The binder covers a patch of strands and loops on its target, a bacterial transcriptional regulator (possibly a single domain of it). This surface mixes nonpolar side chains and histidines with several acidic residues.

Target sequence: MDSKMPEIARFYGIVIKLFFGDHPPPHFHAVYGEHIGLFNIDTMEMIEGDLPGRARKLVNEWATMYQSELKEMWNKQEFHNLPPLD

The starting design is a 74-residue helical minibinder: MSEEAEARFRRIRELIERGEELLEEGDYEELSEVIERLLALIYELSEEERKRFRREYWPRFSKIYRRWIEYMSQ

Co-folded model of the target and the binder:
């Protein structure tokens, strides 16, 4: 893995990224153009960000589908790609 | 606002200012530590405090945050 914050999924112009920091709750980042959202893996709420409503809805739909895998990757501190939202 | 809330915002302000300095210096390793501390503080904010953060600090924080993501993604 060459990237410190790898892309783990991409769909509808949204890029999902992980970074394994020391302090915050399990989280992931969603990037959509100039917009960013920080999401809590346990609650699936956007902790903070400015994603448009449609993008946020799509991220929530995708993240709910893959929540178990996201939690596993966070706990193991290991990256792997996940399928896109269809 | 409580003394604890004021202390949190004082720390948030200091970290944002530090993050802006680190961007100018190009010190992305230290920036990663600053970002992670900021994210942890943001997580702890109450709903009322989060409204203040969005109003007062989101423009500055989001610039730092976006630059950090771009760097870390290379």
């Amino acid at each position: 893995m060459d990237s410190k914050m790898p892309e783990i999924a991409r769909f509808y112009g949204i890029v999902i990224k992980l970074f394994f920091g020391d302090h915050p709750p399990p989280h992931f980042h969603a990037v959509y153009g100039e917009h960013i959202g920080l999401f809590n893996i346990d609650t699936m709420e956007m902790i903070e960000g400015d994603l448009p409503g449609r993008a946020r809805k799509l991220v929530n739909e995708w993240a709910t589908m893959y929540q178990s895998e996201l939690k596993e990757m966070w706990n193991k501190q290991e990256f792997h790609n996940l399928p896109p939202l269809d | 606002m409580s003394e604890e809330a004021e202390a949190r915002f004082r720390r948030i302000r200091e970290l944002i200012e530090r993050g802006e300095e680190l961007l100018e210096e190009g010190d992305y390793e230290e920036l990663s530590e600053v970002i992670e501390r900021l994210l942890a503080l943001i997580y702890e904010l109450s709903e009322e405090e989060r409204k203040r953060f969005r109003r007062e600090y989101w423009p500055r924080f989001s610039k730092i945050y976006r630059r950090w993501i771009e760097y870390m993604s290379q």

Binder helix 2 lies against target F19, H23, P25 and L38. Helix 3 runs from the target's acidic E48 and D50, across the strand residues I36, V31 and H29, to M5 near its N-terminus. All structures and outcomes here are predictions, with no binding measurements behind them. Each variant is compared with the working design, the best so far, which is initially the starting sequence.

## Variant 1: W68I

W68I is computed to be unfavorable. The tryptophan, late in helix 3, rests against target M5 and F19, and with isoleucine the binder cannot be placed reliably. A small branched side chain probably cannot cover what the broad ring does.

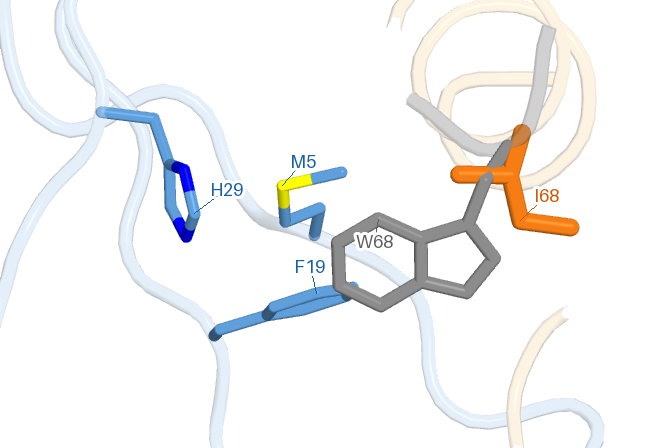
W68I beside target M5, F19 and H29, with the old side chain gray, the new one orange and target residues blue. Here and below, any dashes link polar atoms that lie close in one sampled model; the text counts only contacts that most of the models share.

## Variant 2: W68R/I69L/M72K

By the score, W68R/I69L/M72K is inferior. All three original helix 3 residues touch target M5, and binder I69 also reaches target K17, H29, V31 and I36. No dependable complex emerges. Putting two positive charges on largely nonpolar surface is a plausible cause, though the swaps cannot be judged separately.

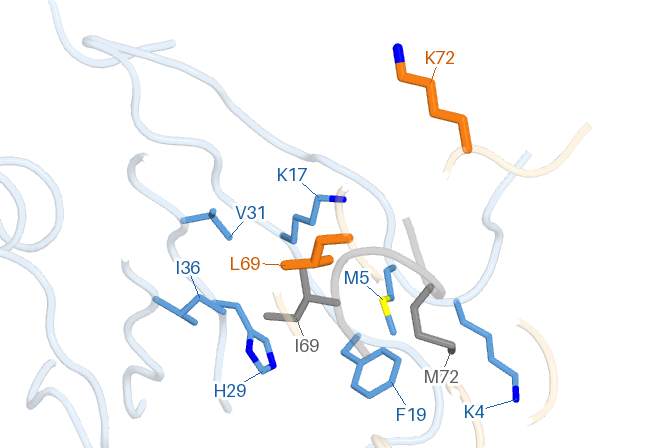
I69L and M72K with target M5, F19, V31 and I36.

## Variant 3: E36Y

E36Y, in helix 2, is inferior by the score. Glutamate touches target F19 and G21, while tyrosine touches F19 and H23. Elsewhere, binder W58 loses target E48 and binder I69 loses target H29, suggesting that the bulky ring disturbs the seating of helix 3.

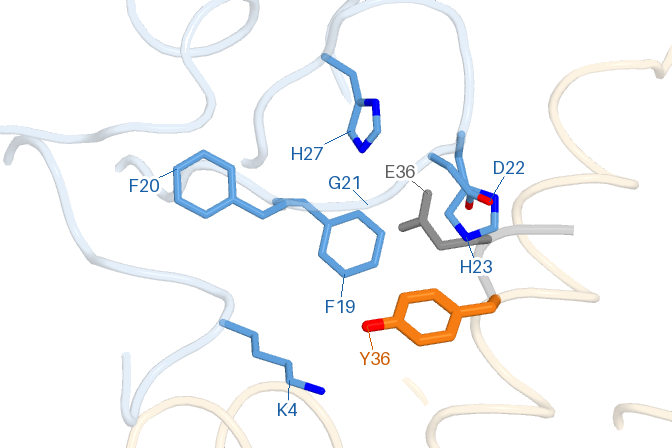
E36Y near target F19, G21 and H23.

## Variant 4: E36G/F53V/R54Q

The combination E36G/F53V/R54Q is computed to be unfavorable. Glycine only grazes target H23, and valine retains little of phenylalanine's contact with target E48. Glutamine trades arginine's salt bridge to E48 for a hydrogen bond to the target's G49 backbone. New contacts elsewhere, including a salt bridge from binder R50 to target E45, apparently do not compensate.

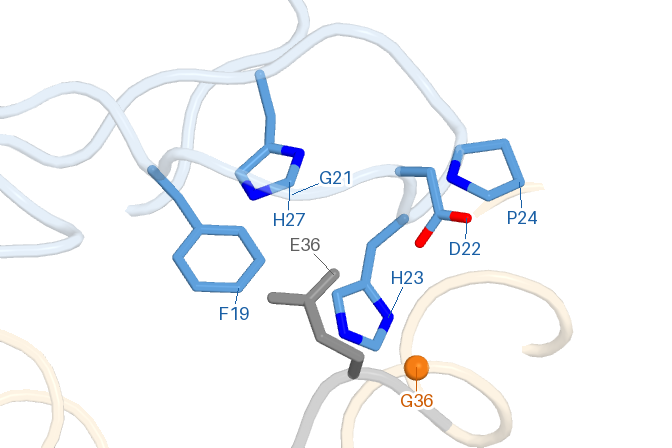
E36G alongside target F19, G21 and H23.

## Variant 5: A40G

A40G is computed to be about neutral and is not kept. The helix 2 alanine leans on target H23, which glycine scarcely reaches, so that methyl contact seems to contribute little.

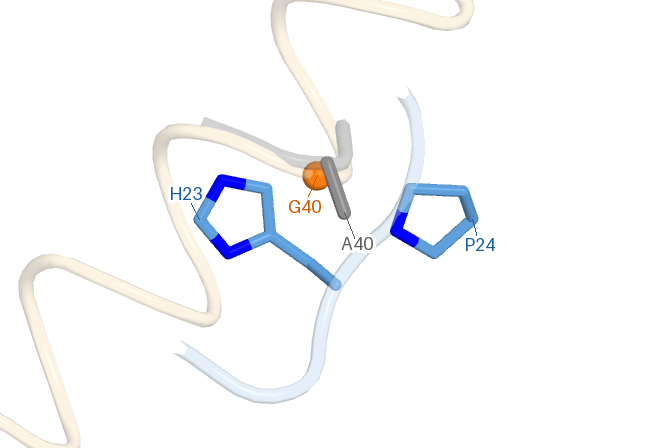
A40G with target H23 and P24.

## Variant 6: R66Y/I69Y/M72H

R66Y/I69Y/M72H is far inferior by the score. Originally, binder R66 forms a salt bridge with target E34, while binder I69 and M72 gather around target M5. Three rings may overcrowd this face of helix 3, but the variant's placement is too uncertain to tell.

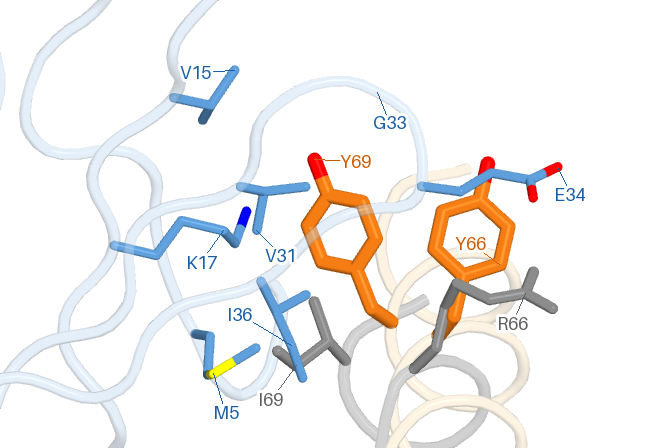
I69Y and R66Y among target M5, V31, E34 and I36.

## Variant 7: Y43F

Y43F is computed to be strongly favorable and enters the working design. In helix 2, tyrosine touches only target P25, whereas phenylalanine also reaches H27, L38, N40 and I47. Binder R50 gains a salt bridge to target E45 as well.

The two side chains differ by just a hydroxyl. Burying that group without a hydrogen-bond partner is costly, so removing it probably lets the ring settle against the target's strands.

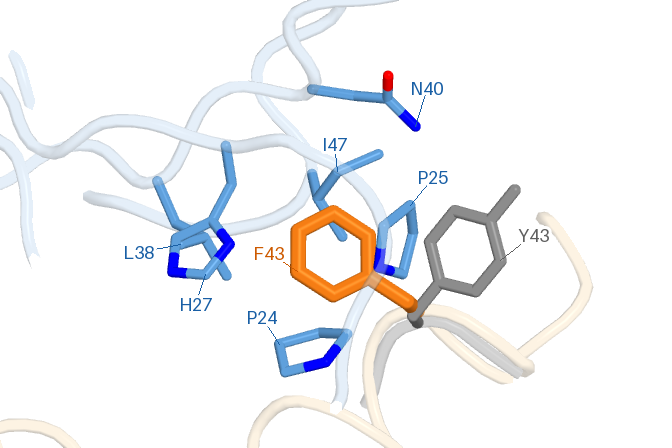
Y43F with target P25, H27, L38, N40 and I47.

## Variant 8: I42V/F43I/R66M

Against the new working design, I42V/F43I/R66M is inferior by the score. Valine preserves the contact with target E48, but isoleucine at binder position 43 loses target H27 and N40, hinting that nonpolar character alone cannot replace the ring. Methionine touches target V31 and E34, giving up arginine's contact with I36 and its hydrogen bond to the E34 backbone. Any of these swaps could contribute.

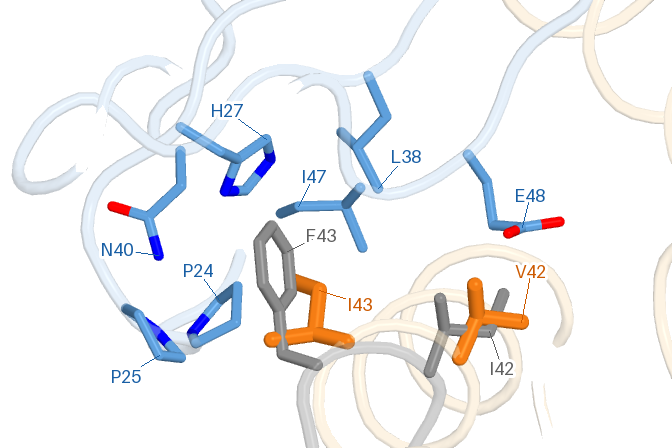
F43I and I42V near target H27, L38, N40 and E48.

## Variant 9: I69V

The swap I69V is computed to be unfavorable. Valine still meets target M5 and I36 but no longer reaches H29. Isoleucine's one extra carbon appears to fill useful space between helix 3 and the strands.

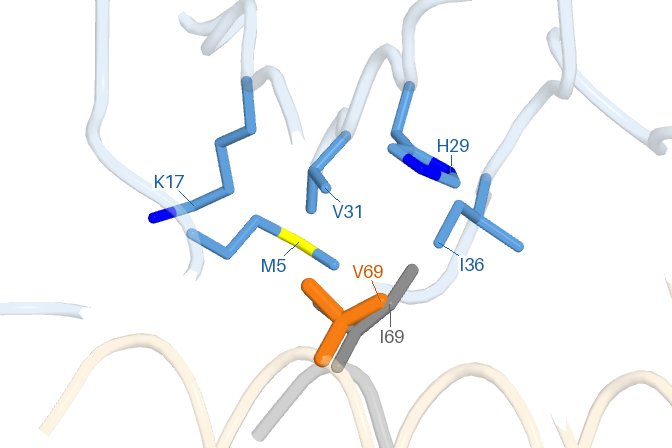
I69V facing target M5, H29 and I36.

## Variant 10: I42M/R54K/S73V

By the score, I42M/R54K/S73V is markedly inferior. In the working design, binder I42 touches target E48, binder R54 brushes it, and binder S73 hydrogen-bonds to target K17. Valine has no hydroxyl to offer a lysine, but without a trustworthy model of the complex the cause stays open.

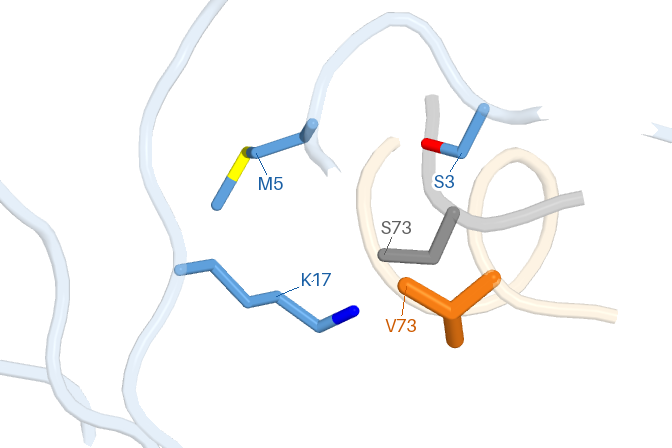
S73V with target S3, M5 and K17.

## Variant 11: E36T

E36T is computed to be unfavorable. Glutamate lies against target F19, close to the like charge of target D22. Threonine removes that charge and touches target H23, as binder A40 now does too, but it leaves F19. The lost packing may outweigh any relief from repulsion.

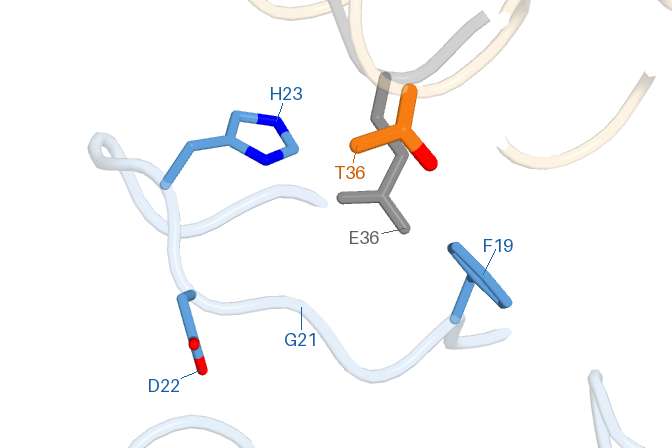
E36T beside target F19, D22 and H23.

## Variant 12: A5G/S62K/M72A

A5G/S62K/M72A is superior by the score, and all three swaps carry forward. Serine at binder position 62 has no stable partner, whereas lysine reaches from helix 3 to form a salt bridge with target D50 and a hydrogen bond to the target's E34 backbone.

Alanine at binder position 72 gives up packing against target K4 but still touches M5 and F19. Its hydrogen bonds to target S3, K4 and M5 persist, since they use the binder's backbone. Binder position 5, in helix 1, has no lasting contact either way. The lysine offers a plausible explanation, but no variant isolates its effect.

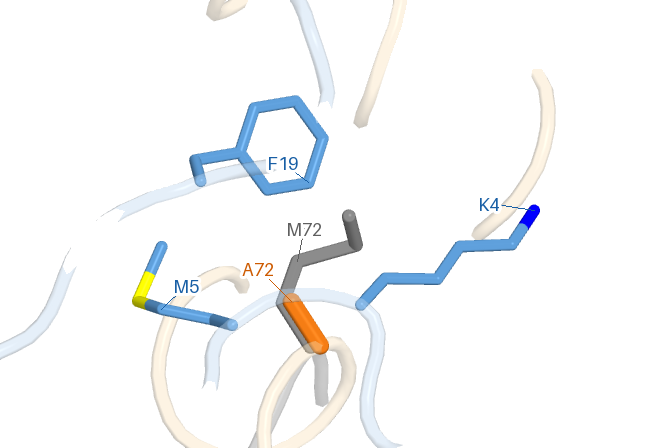
M72A with target K4, M5 and F19.

## Variant 13: L39F/F53N/W68Y

L39F/F53N/W68Y is computed to be strongly unfavorable. Phenylalanine in helix 2 adds target F19 and H29 to leucine's contact with L38. However, asparagine loses target E48, and tyrosine merely skims target K4 and F19, where tryptophan covered M5, F19 and H29. The new ring at binder position 39 may compete for that surface, a reminder that one residue can gain contacts while the design suffers.

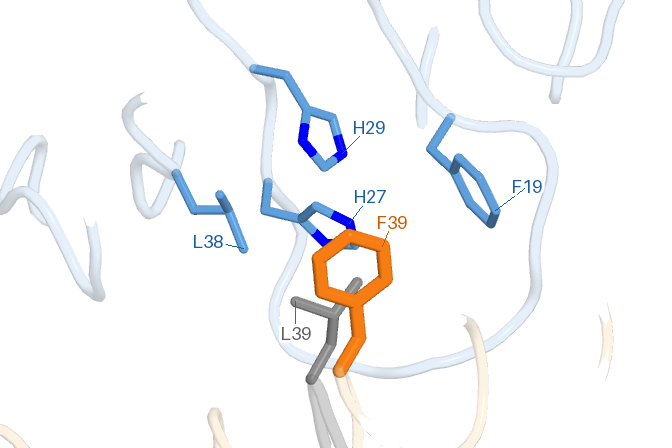
L39F among target F19, H27, H29 and L38.

## Variant 14: E36H/R54M/W58T

The set E36H/R54M/W58T is far inferior by the score. It replaces a glutamate now hydrogen-bonded to target H23, an arginine paired with target E48, and a tryptophan spanning target E48, G49 and D50. The resulting pose is unreliable, perhaps because several separate anchors change at once.

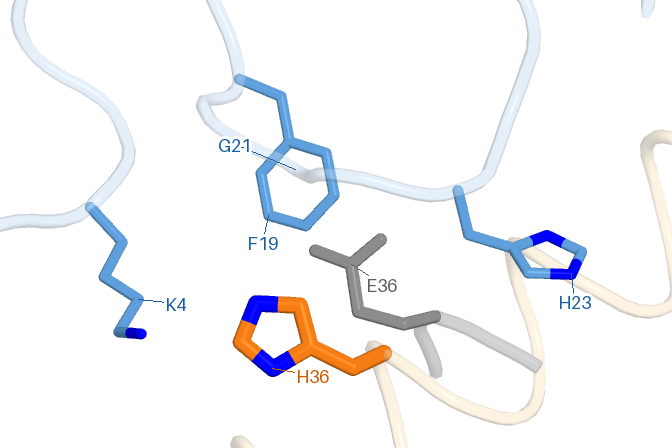
E36H near target F19, G21 and H23.

## Variant 15: I42L

I42L leaves the score essentially unchanged, so isoleucine stays. Both isomers make only glancing contact with target L38, I47 and E48, consistent with a peripheral role for this helix 2 position.

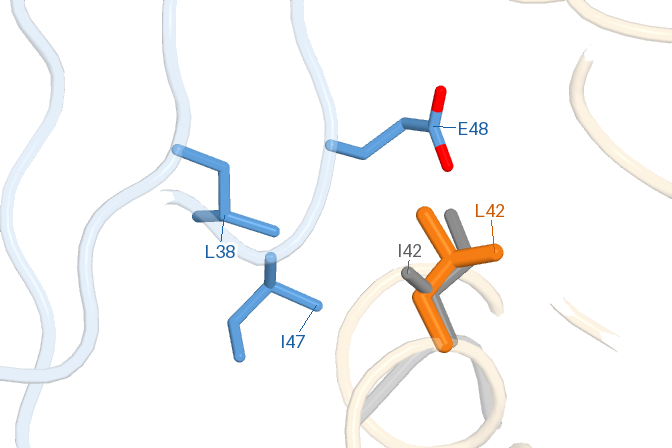
I42L with target L38, I47 and E48.

## Variant 16: L22A

L22A is computed to be roughly neutral and is not adopted. Neither side chain at this helix 1 position engages the target consistently, which probably explains the indifference.

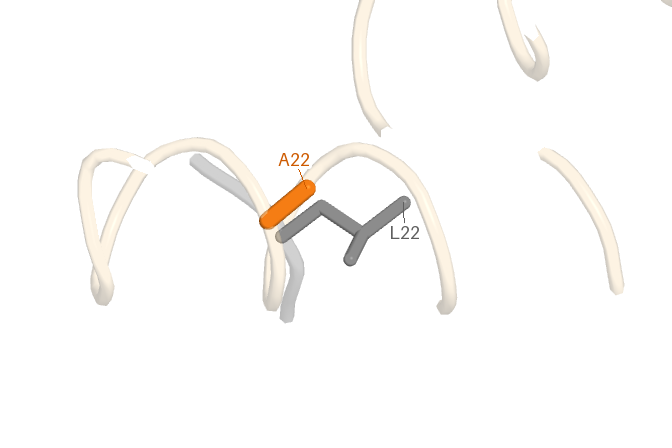
L22A, with no target residue near enough to draw.

## Variant 17: E36F/R50Y/R66K

E36F/R50Y/R66K is computed to be highly unfavorable. Beforehand, binder E36 hydrogen-bonds to target H23, binder R50 pairs with target E45, and binder R66 rests on target E34 and I36. Exchanging two charged side chains for rings may sacrifice those polar links, although no reliable arrangement is available to confirm it.

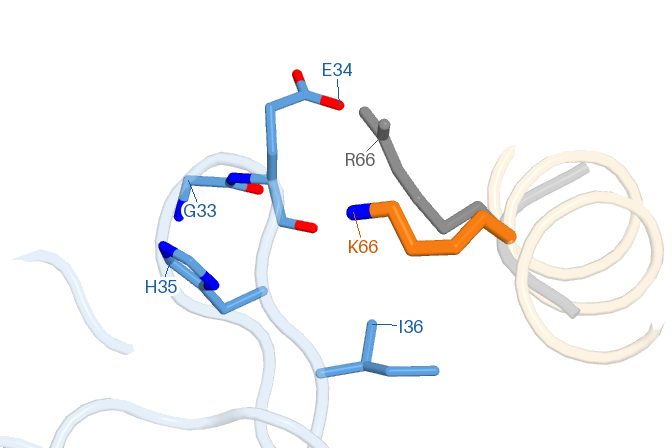
R66K beside target E34, H35 and I36.

## The resulting design and its interface

The best design overall is variant 12, which carries A5G/Y43F/S62K/M72A and is far superior to the start by the score, with a confidently predicted interface.

Final sequence: MSEEGEARFRRIRELIERGEELLEEGDYEELSEVIERLLALIFELSEEERKRFRREYWPRFKKIYRRWIEYASQ

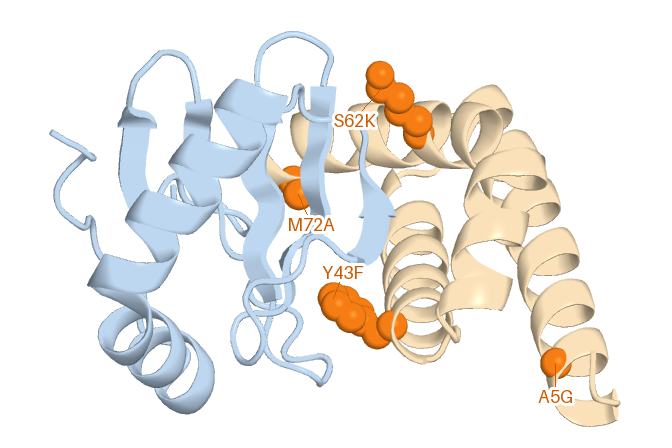
The whole final complex, with the target pale blue, the binder pale orange and side chains that differ from the start as orange spheres.

The predictions favor closely fitted nonpolar side chains at three binder positions, each supported by a single swap. Position 43 suits phenylalanine, set among target P25, H27, L38, N40 and I47. Position 68 suits tryptophan, spread over target M5, F19 and H29, and position 69 suits isoleucine, against target M5, V31 and I36.

Around these, the favored design matches positive charges to target acids: binder R50 to E45, binder R54 to E48 and binder K62 to D50. Binder F53 and W58 lay their rings on the same acidic stretch. Support for all five comes from grouped swaps and is less certain, while binder Y65, hydrogen-bonded to target H29, is untested. Glutamate is preferred at binder position 36, beside target F19 and H23, and alanine is enough to keep the backbone hydrogen bonds at position 72.

In the binder, the predictions argue against tyrosine at 43, smaller side chains at 68 or 69, replacing E36, and loading several charges or new rings onto the end of helix 3 that faces target M5.